# Fitting a helical minibinder to a DUF4453 protein

A binder for this site has to lay its helices across β-strands and loops that mix aromatic and aliphatic side chains with small polar ones. The chemical problem is to cover the greasy patches closely without burying polar groups that have no partner. The target is a DUF4453 domain-containing protein from Hyphomicrobiales.

Target sequence: MFALRKILAVTFLATVSFGWPAMATGAPKLSPLKFSKECSDYNGETPSFCTITESSLKEIPAGTKVLYYGPVLSSPLFTSSSVVLAVGPGDSAIGYCIVYDVAKPPTGHCAFSAGSGTLAGFQAILNVTVDDKQIWHWEGGYLLAAAK

The 93-residue starting binder, our initial running best: MPLIEAFLYFSFRPFEELLDNPDLSKEDLKYILEFMYRHVKEFFPGSEEFRFVDEIYRNFSDSSPSELRRDILRYLRKFLKKHKDQFEAFLNQ

Predicted starting complex, target first:
């Protein structure tokens, strides 16, 4: 079943593979972006959601739902899905997330490549971590079309 | 689309080290292949990258775990090598 994971190899892979955030300094000219979210209403199925509790971007305020849709890929190695940041009617962004559950603690990445309304032209790449209080942190960088 | 290419590059890189484990089950390999297939199909339809991953995907049922691991790893290394230069150009903007 799931017990065949190579603990030594998993630890090594998690350390090497998951440590790269979107670069803050010397990187492409992205603005800094931070979200915190809580996932008490997330159950791994569609529809389920997390709620943003803190945000550094006014266009995506606290209270925004992070909706998980489409087929979820879930295995002992990783979980991934398509996601929507649902700010309001007509104001949303579409993205993709992967979390490497094999890492302890889990890490991952999300990216957003399409947006609508106030999020037209929104693009982002974010590192994903979780703390011991089960708050998920998305940190990285973004672009909006107007910022071009 | 540089942020999507960066996401795929960063998302695919950990799979290379996972695939060095010869004891991965066929189910584990299926999940890795499914992730790669879905995203390459979504973002590079009609590409050579999609054609190669699609071939592996279509042959999944007939492939042994060792054959799958070898084929996925070979494809992954080509993908990472091809997109590394674009990622470096992204970083230099």

Nothing here is measured: the structures are computed, and each change in binding reflects how a prediction rates that mutant's interface.

## Helices 1 and 2 along the target's loops

Leu18→Tyr/Asp28→Phe/Tyr31→Asn is predicted to impair binding severely. In the starting binder, Leu18 and Asp28 lie against target Leu77, while Tyr31 covers target Leu73, Ser74, Ser75 and Phe78 and hydrogen-bonds to the Ser74 backbone. The mutant has no reliable placement, so its contacts cannot be read. Two new rings near Leu77 may crowd the site, but no single mutation can be blamed.

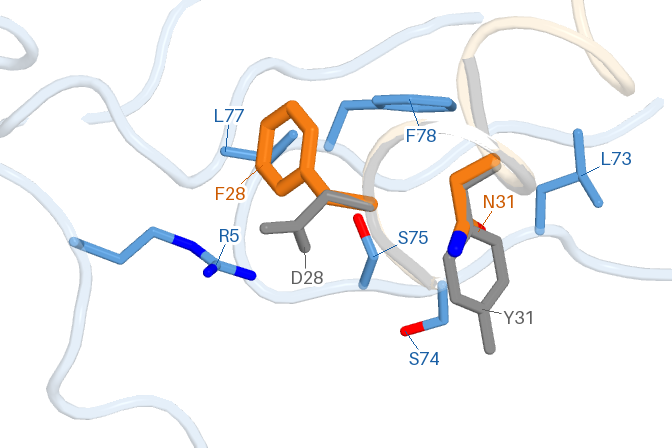
Tyr31→Asn and Asp28→Phe, laid onto the earlier pose near target Leu73, Ser75, Leu77 and Phe78, with old side chains gray, new ones orange and target residues blue. Throughout, dashed lines are the polar contacts of just the one model drawn; the text goes by what most predictions agree on, which may be fewer bonds.

Leu18→Arg/Arg38→Ala/Glu42→Gln also brings a large predicted loss of binding, and again no trustworthy pose. It puts a charge where Leu18 meets target Leu77, and removes the Arg38 side chain, which rests on target Pro71 and Leu73 and hydrogen-bonds to the Pro71 backbone. It also neutralizes Glu42, a hydrogen-bond partner of target Tyr96. Any of these could contribute, and the starting design remains the running best.

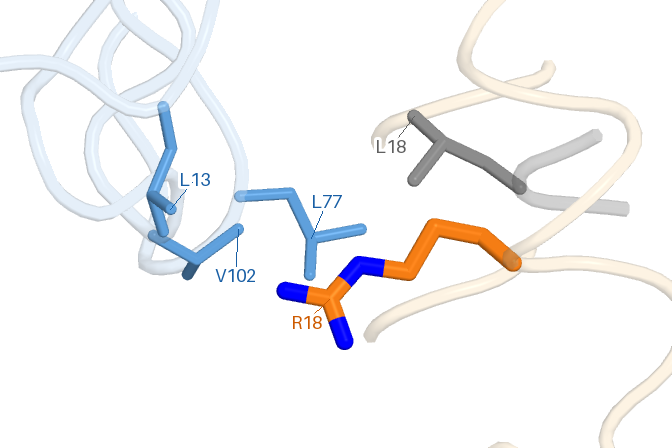
Leu18→Arg beside target Leu13, Leu77 and Val102.

## Helix 4 and the middle of the interface

Phe90→Ile is predicted to improve binding and becomes the running best. The phenylalanine sits on target Pro28, whereas the isoleucine only grazes target Ala27, Leu30 and Ile125. The binder moves, and its Phe10 leaves target Trp20. Such light contacts hardly explain the gain, though the smaller side chain may let the whole binder settle better.

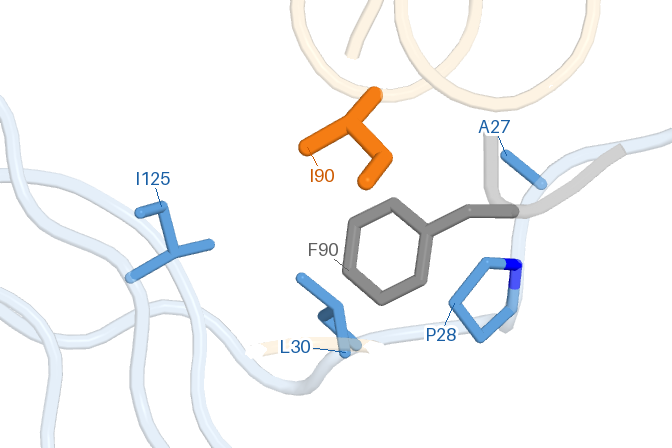
Phe90→Ile among target Ala27, Pro28, Leu30 and Ile125, with the old binder laid onto the new pose.

With Phe35→Met, predicted binding falls sharply. The helix 2 ring lies against target Leu73, Phe78, Ser80 and Ile98, and methionine keeps all but Leu73. As the pose shifts, binder His39 loses target Tyr96, although Leu91 gains target Ile125. Since both side chains are hydrophobic, I infer that shape matters: a flexible chain seems a poor substitute for a broad, rigid ring. Phe35 stays.

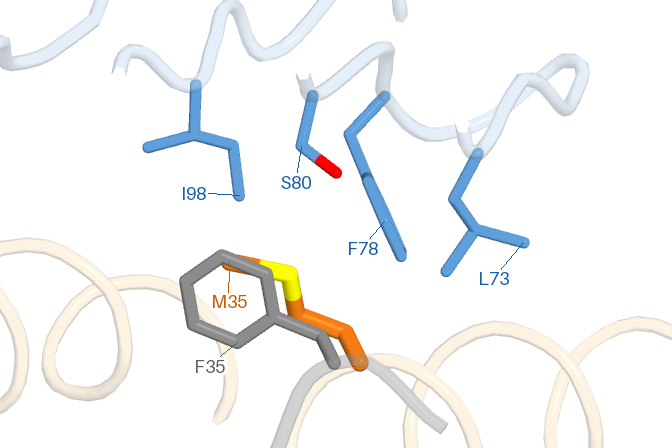
Phe35→Met against target Leu73, Phe78, Ser80 and Ile98.

The mutant Glu17→Leu/Phe43→Ser/Phe79→Tyr is predicted to impair binding and is set aside. Leu17 brushes target Ala3, where the glutamate has no stable contact, and position 79 stays off the interface. Ser43 gives up the phenylalanine's contact with target Tyr96, while a shifted pose separates binder Ile4 from target Ser113 and Ile32 from target Leu77. The lost aromatic pairing is a plausible cause, but it is not isolated.

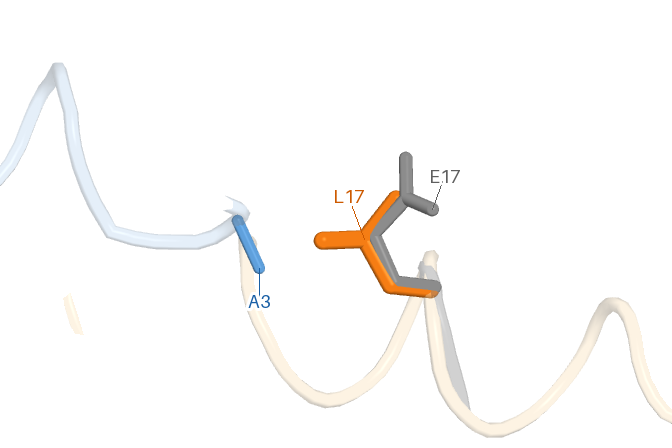
Glu17→Leu near target Ala3, with the old binder laid onto the new pose.

## Along helix 1

Leu18→Val weakens predicted binding, so leucine is retained. In the running best, Leu18 only skims target Val102, while valine, in a shifted pose, rests on target Leu77. These contacts do not account for the loss. Valine's β-branched side chain is less comfortable in a helix, which may matter.

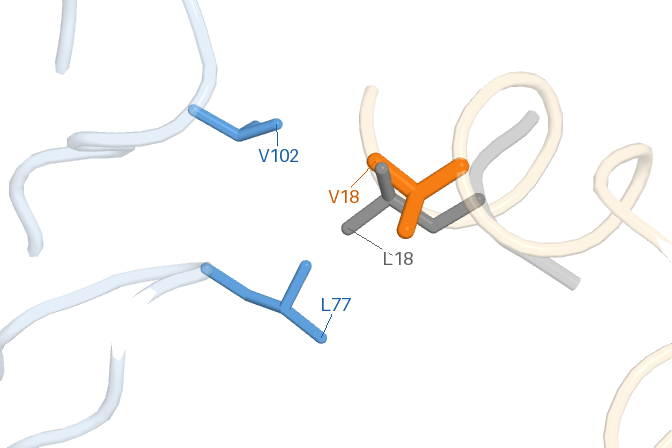
Leu18→Val with target Leu77 and Val102.

For Pro2→Gln/Pro14→Lys the prediction is improved binding, and both mutations enter the running best. Position 2 still just reaches target Gln123, and position 14 still lies on target Tyr100. Around them, the binder rearranges. Its Ser11 trades a backbone hydrogen bond with target Tyr100 for a bond to target His109, and Gln93 gains target Leu30. Binder Phe10 loses its backbone bond to His109, and Phe15 leaves Tyr100. Removing a proline from within helix 1 may relax it, and lysine's methylenes suit a tyrosine face, but the credit belongs to the pair.

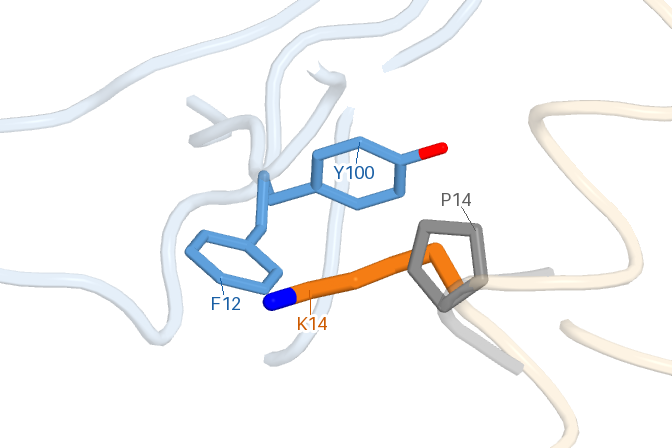
Pro14→Lys near target Phe12 and Tyr100, with the old binder laid onto the new pose.

Met1→Arg/Leu91→Tyr leaves predicted binding about where it is and is not adopted. The binder's first residue exchanges contact with target Pro28 for a backbone hydrogen bond with target Gln123, and neither residue at 91 holds a contact. Binder Gln93 loses its hydrogen bonds to the backbone of target Pro28 and Leu30, so gains and losses may cancel.

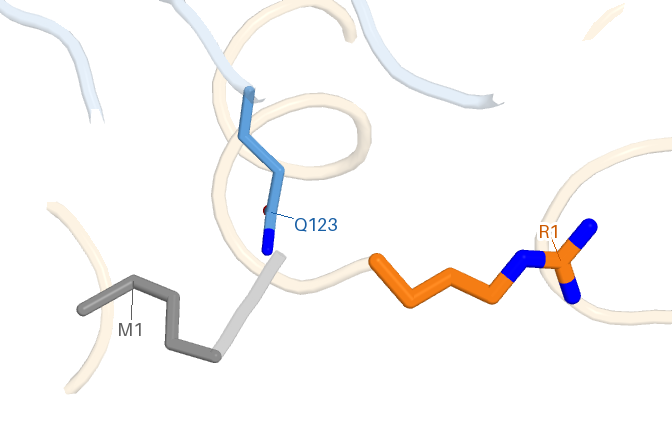
Met1→Arg beside target Gln123, with the old binder laid onto the new pose.

Lys14→Leu/Glu17→Trp is predicted to impair binding greatly, and the running best stands. Lys14 lies on target Tyr100 and Glu17 has no lasting partner, but the mutant cannot be placed with confidence. Swapping these charges for hydrophobic bulk might disturb how helix 1 seats, though there are no new contacts to check that against.

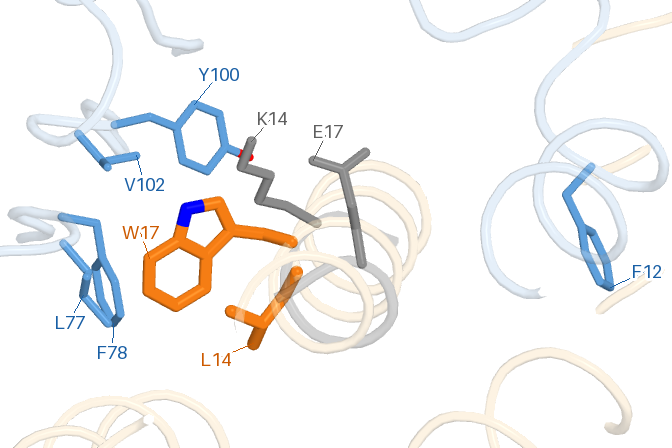
Lys14→Leu and Glu17→Trp near target Leu77, Phe78, Tyr100 and Val102.

## Around target Leu77, Phe78 and Tyr100

Tyr31→Glu/Ile32→Ala makes little difference to predicted binding and is not kept. Glu31 retains target Ser75 and Phe78 but drops Ser74, while Ala32 gives up target Leu77 for a faint touch on Phe78. Binder Asp28 also leaves Leu77, whereas Phe15 and Leu18 gain target Tyr100 and Val102, respectively. Helix 1 may be compensating, and the ring at 31 appears dispensable.

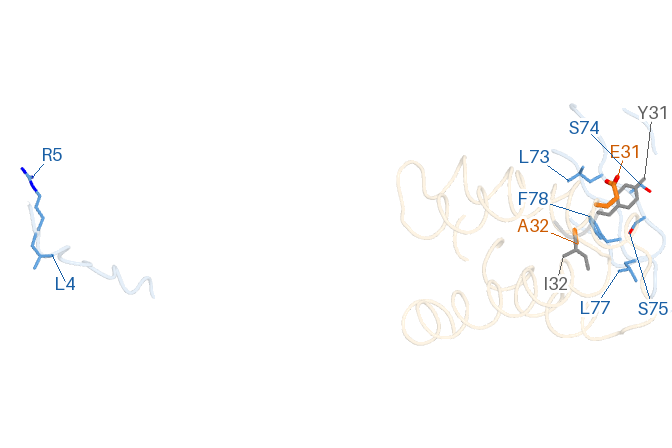
Tyr31→Glu and Ile32→Ala beside target Ser74, Ser75, Leu77 and Phe78.

Lys14→Arg is likewise neutral for predicted binding, so lysine stays. Despite a change in pose, arginine lies on target Tyr100 as lysine does. Both offer a long aliphatic stem and a positive tip, which probably makes them interchangeable against this ring.

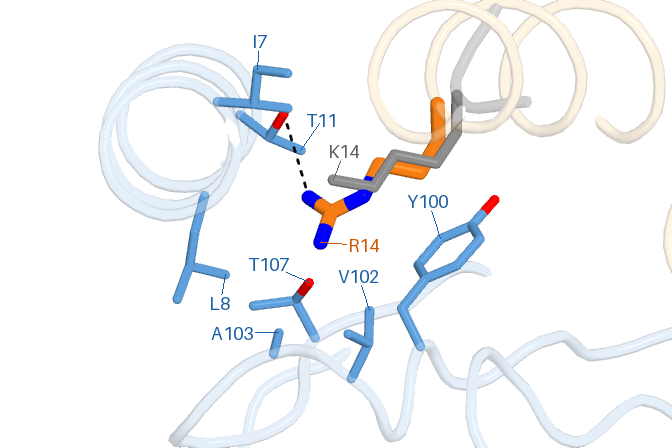
Lys14→Arg near target Tyr100, Val102 and Ala103.

With Ile32→Leu/Phe60→Tyr, predicted binding is essentially unchanged, and so is the running best. Leu32 keeps the isoleucine's contact with target Leu77 and adds Phe78 as the binder shifts. Position 60, in helix 3, has no persistent target contact either way. The extra aliphatic contact seems to buy little.

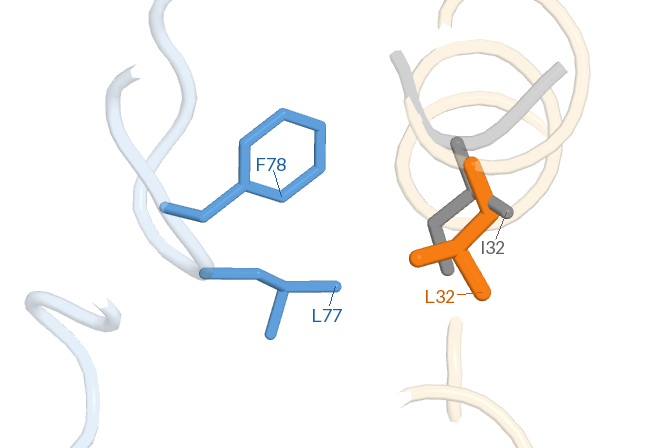
Ile32→Leu against target Leu77 and Phe78.

Tyr31→Ser/Gln86→Ile/Phe87→Gly is predicted to improve binding, and the running best takes all three. Where tyrosine spreads over target Ser74, Ser75 and Phe78, serine hydrogen-bonds to Ser75 and still touches Phe78. In helix 4, Ile86 makes a new contact with target Ala27, while position 87 remains clear of the target.

In the adjusted pose, binder Gln2 lies on target Pro28 and bonds to the target Gly26 backbone, and Leu18 meets target Leu77. Binder Leu3 loses a backbone bond with target Gln123, and His39 leaves target Tyr96. A hydroxyl paired with a hydroxyl and an aliphatic group against alanine both make chemical sense, but their contributions cannot be separated.

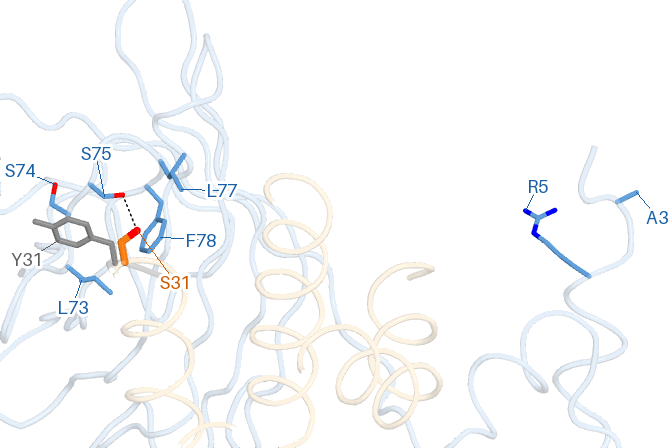
Tyr31→Ser near target Ser74, Ser75 and Phe78.

## Across the target's strands

Ile4→Asp/Phe7→Ile/Phe35→Leu produces a steep drop in predicted binding and is discarded. Ile4 rests on target Tyr96 and Ser113, whereas aspartate bonds to target Gln123 instead. Phe7 spans target Tyr96, Cys97, Ile98, His109, Cys110 and Ala111; isoleucine keeps only Tyr96 and Ala111, adding Ile125. Leu35 holds target Phe78 and picks up Leu73, but loses Ser80 and Ile98.

The shifted binder gains contacts elsewhere, including a hydrogen bond from Ser11 to target Tyr96, but loses the one from Ser31 to target Ser75, and Phe15 leaves target Phe78. Stripping hydrophobic cover from the strands is the likely problem, though all three mutations could share in it.

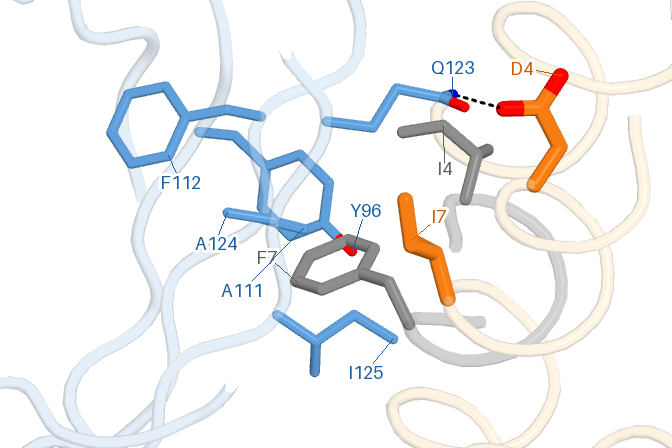
Phe7→Ile and Ile4→Asp near target Tyr96, Ala111, Gln123 and Ile125, with the old binder laid onto the new pose.

Predicted binding holds roughly steady with Gln2→Ala/Phe10→Met/Ser66→Asp, which is not carried forward. Ala2 keeps target Pro28 but loses the bond to Gly26. Met10 covers target His109 and Ile125 as phenylalanine does, and position 66 stays away from the target. Binder Leu3 slips off target Ile125. Neither the Gln2 hydrogen bond nor a ring at 10 looks essential.

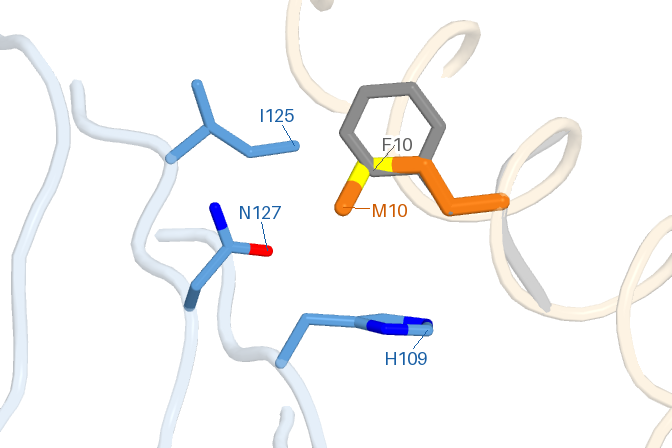
Phe10→Met beside target His109 and Ile125, with the old binder laid onto the new pose.

Gln2→Asn/Phe15→Tyr/Phe35→His is predicted to impair binding and is dropped. Asn2 loses target Gly26 and Pro28 and just reaches Gln123, while Tyr15 preserves the contacts with target Phe78 and Ile98. His35 touches target Leu73 and Phe78 and hydrogen-bonds to Ser80, but no longer covers Ile98. Binder Ala89 gains target Ala27 as Ile90 loses Pro28. I suspect the smaller, polar ring at 35, given the methionine result, but this mutant cannot establish that.

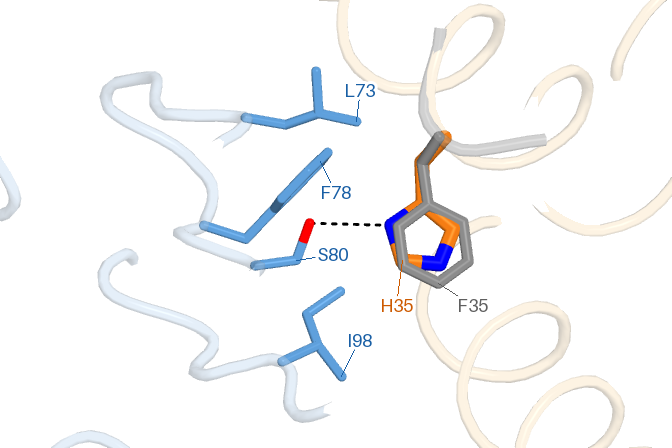
Phe35→His among target Leu73, Phe78, Ser80 and Ile98.

Phe15→Trp has no clear effect on predicted binding, so phenylalanine remains. The indole keeps target Phe78 and Ile98 and extends to Tyr100. Binder Leu18 moves from target Leu77 to Val102, and Gln2 loses contact with target Pro28. There appears to be room for a larger ring, without a net benefit.

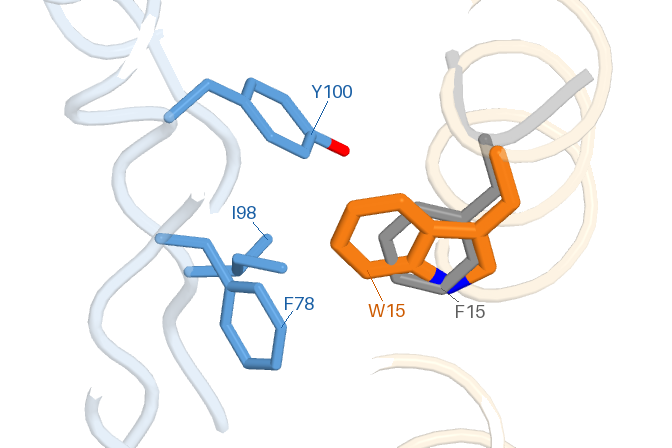
Phe15→Trp against target Phe78, Ile98 and Tyr100.

## What this target wants

The overall best design carries Pro2→Gln/Pro14→Lys/Tyr31→Ser/Gln86→Ile/Phe87→Gly/Phe90→Ile. Its interface is modelled with confidence, and it is predicted to bind far better than the starting design.

Its sequence: MQLIEAFLYFSFRKFEELLDNPDLSKEDLKSILEFMYRHVKEFFPGSEEFRFVDEIYRNFSDSSPSELRRDILRYLRKFLKKHKDIGEAILNQ

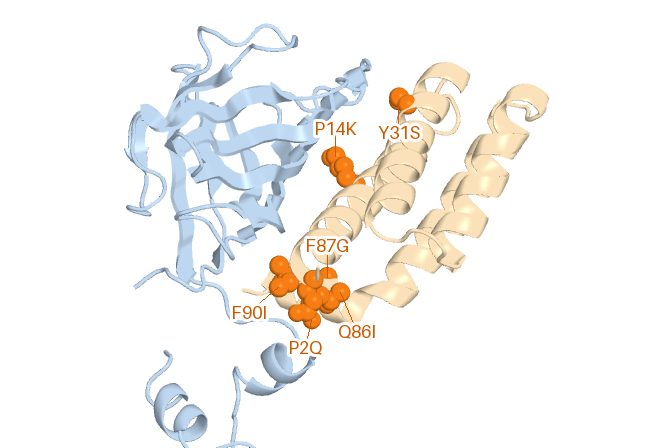
The whole final complex, with the target pale blue, the binder pale orange and side chains that differ from the start as orange spheres.

The predictions favor an aromatic center, with binder Phe7, Phe15 and Phe35 surrounding target Ile98, and Ile4 and Phe43 against target Tyr96. The evidence is firmest for Phe35, the only one of these whose replacement alone lowers predicted binding. Position 15 also accepts tryptophan, and position 10 appears to accept methionine.

Toward the edges, they favor lysine or arginine at 14 against target Tyr100, and leucine over valine at 18 near target Leu77. Isoleucine is preferred to phenylalanine at 90, beside target Pro28, Leu30 and Ile125. Serine at 31, bonded to target Ser75, and isoleucine at 86, on target Ala27, are supported only as part of a combination.

The changes to avoid, on these predictions, are smaller, more flexible or polar replacements for the central rings, and probably combinations of bulky new residues near target Leu77 and Tyr100. An added contact or hydrogen bond does not by itself signal better predicted binding, because the rest of the binder often moves in response.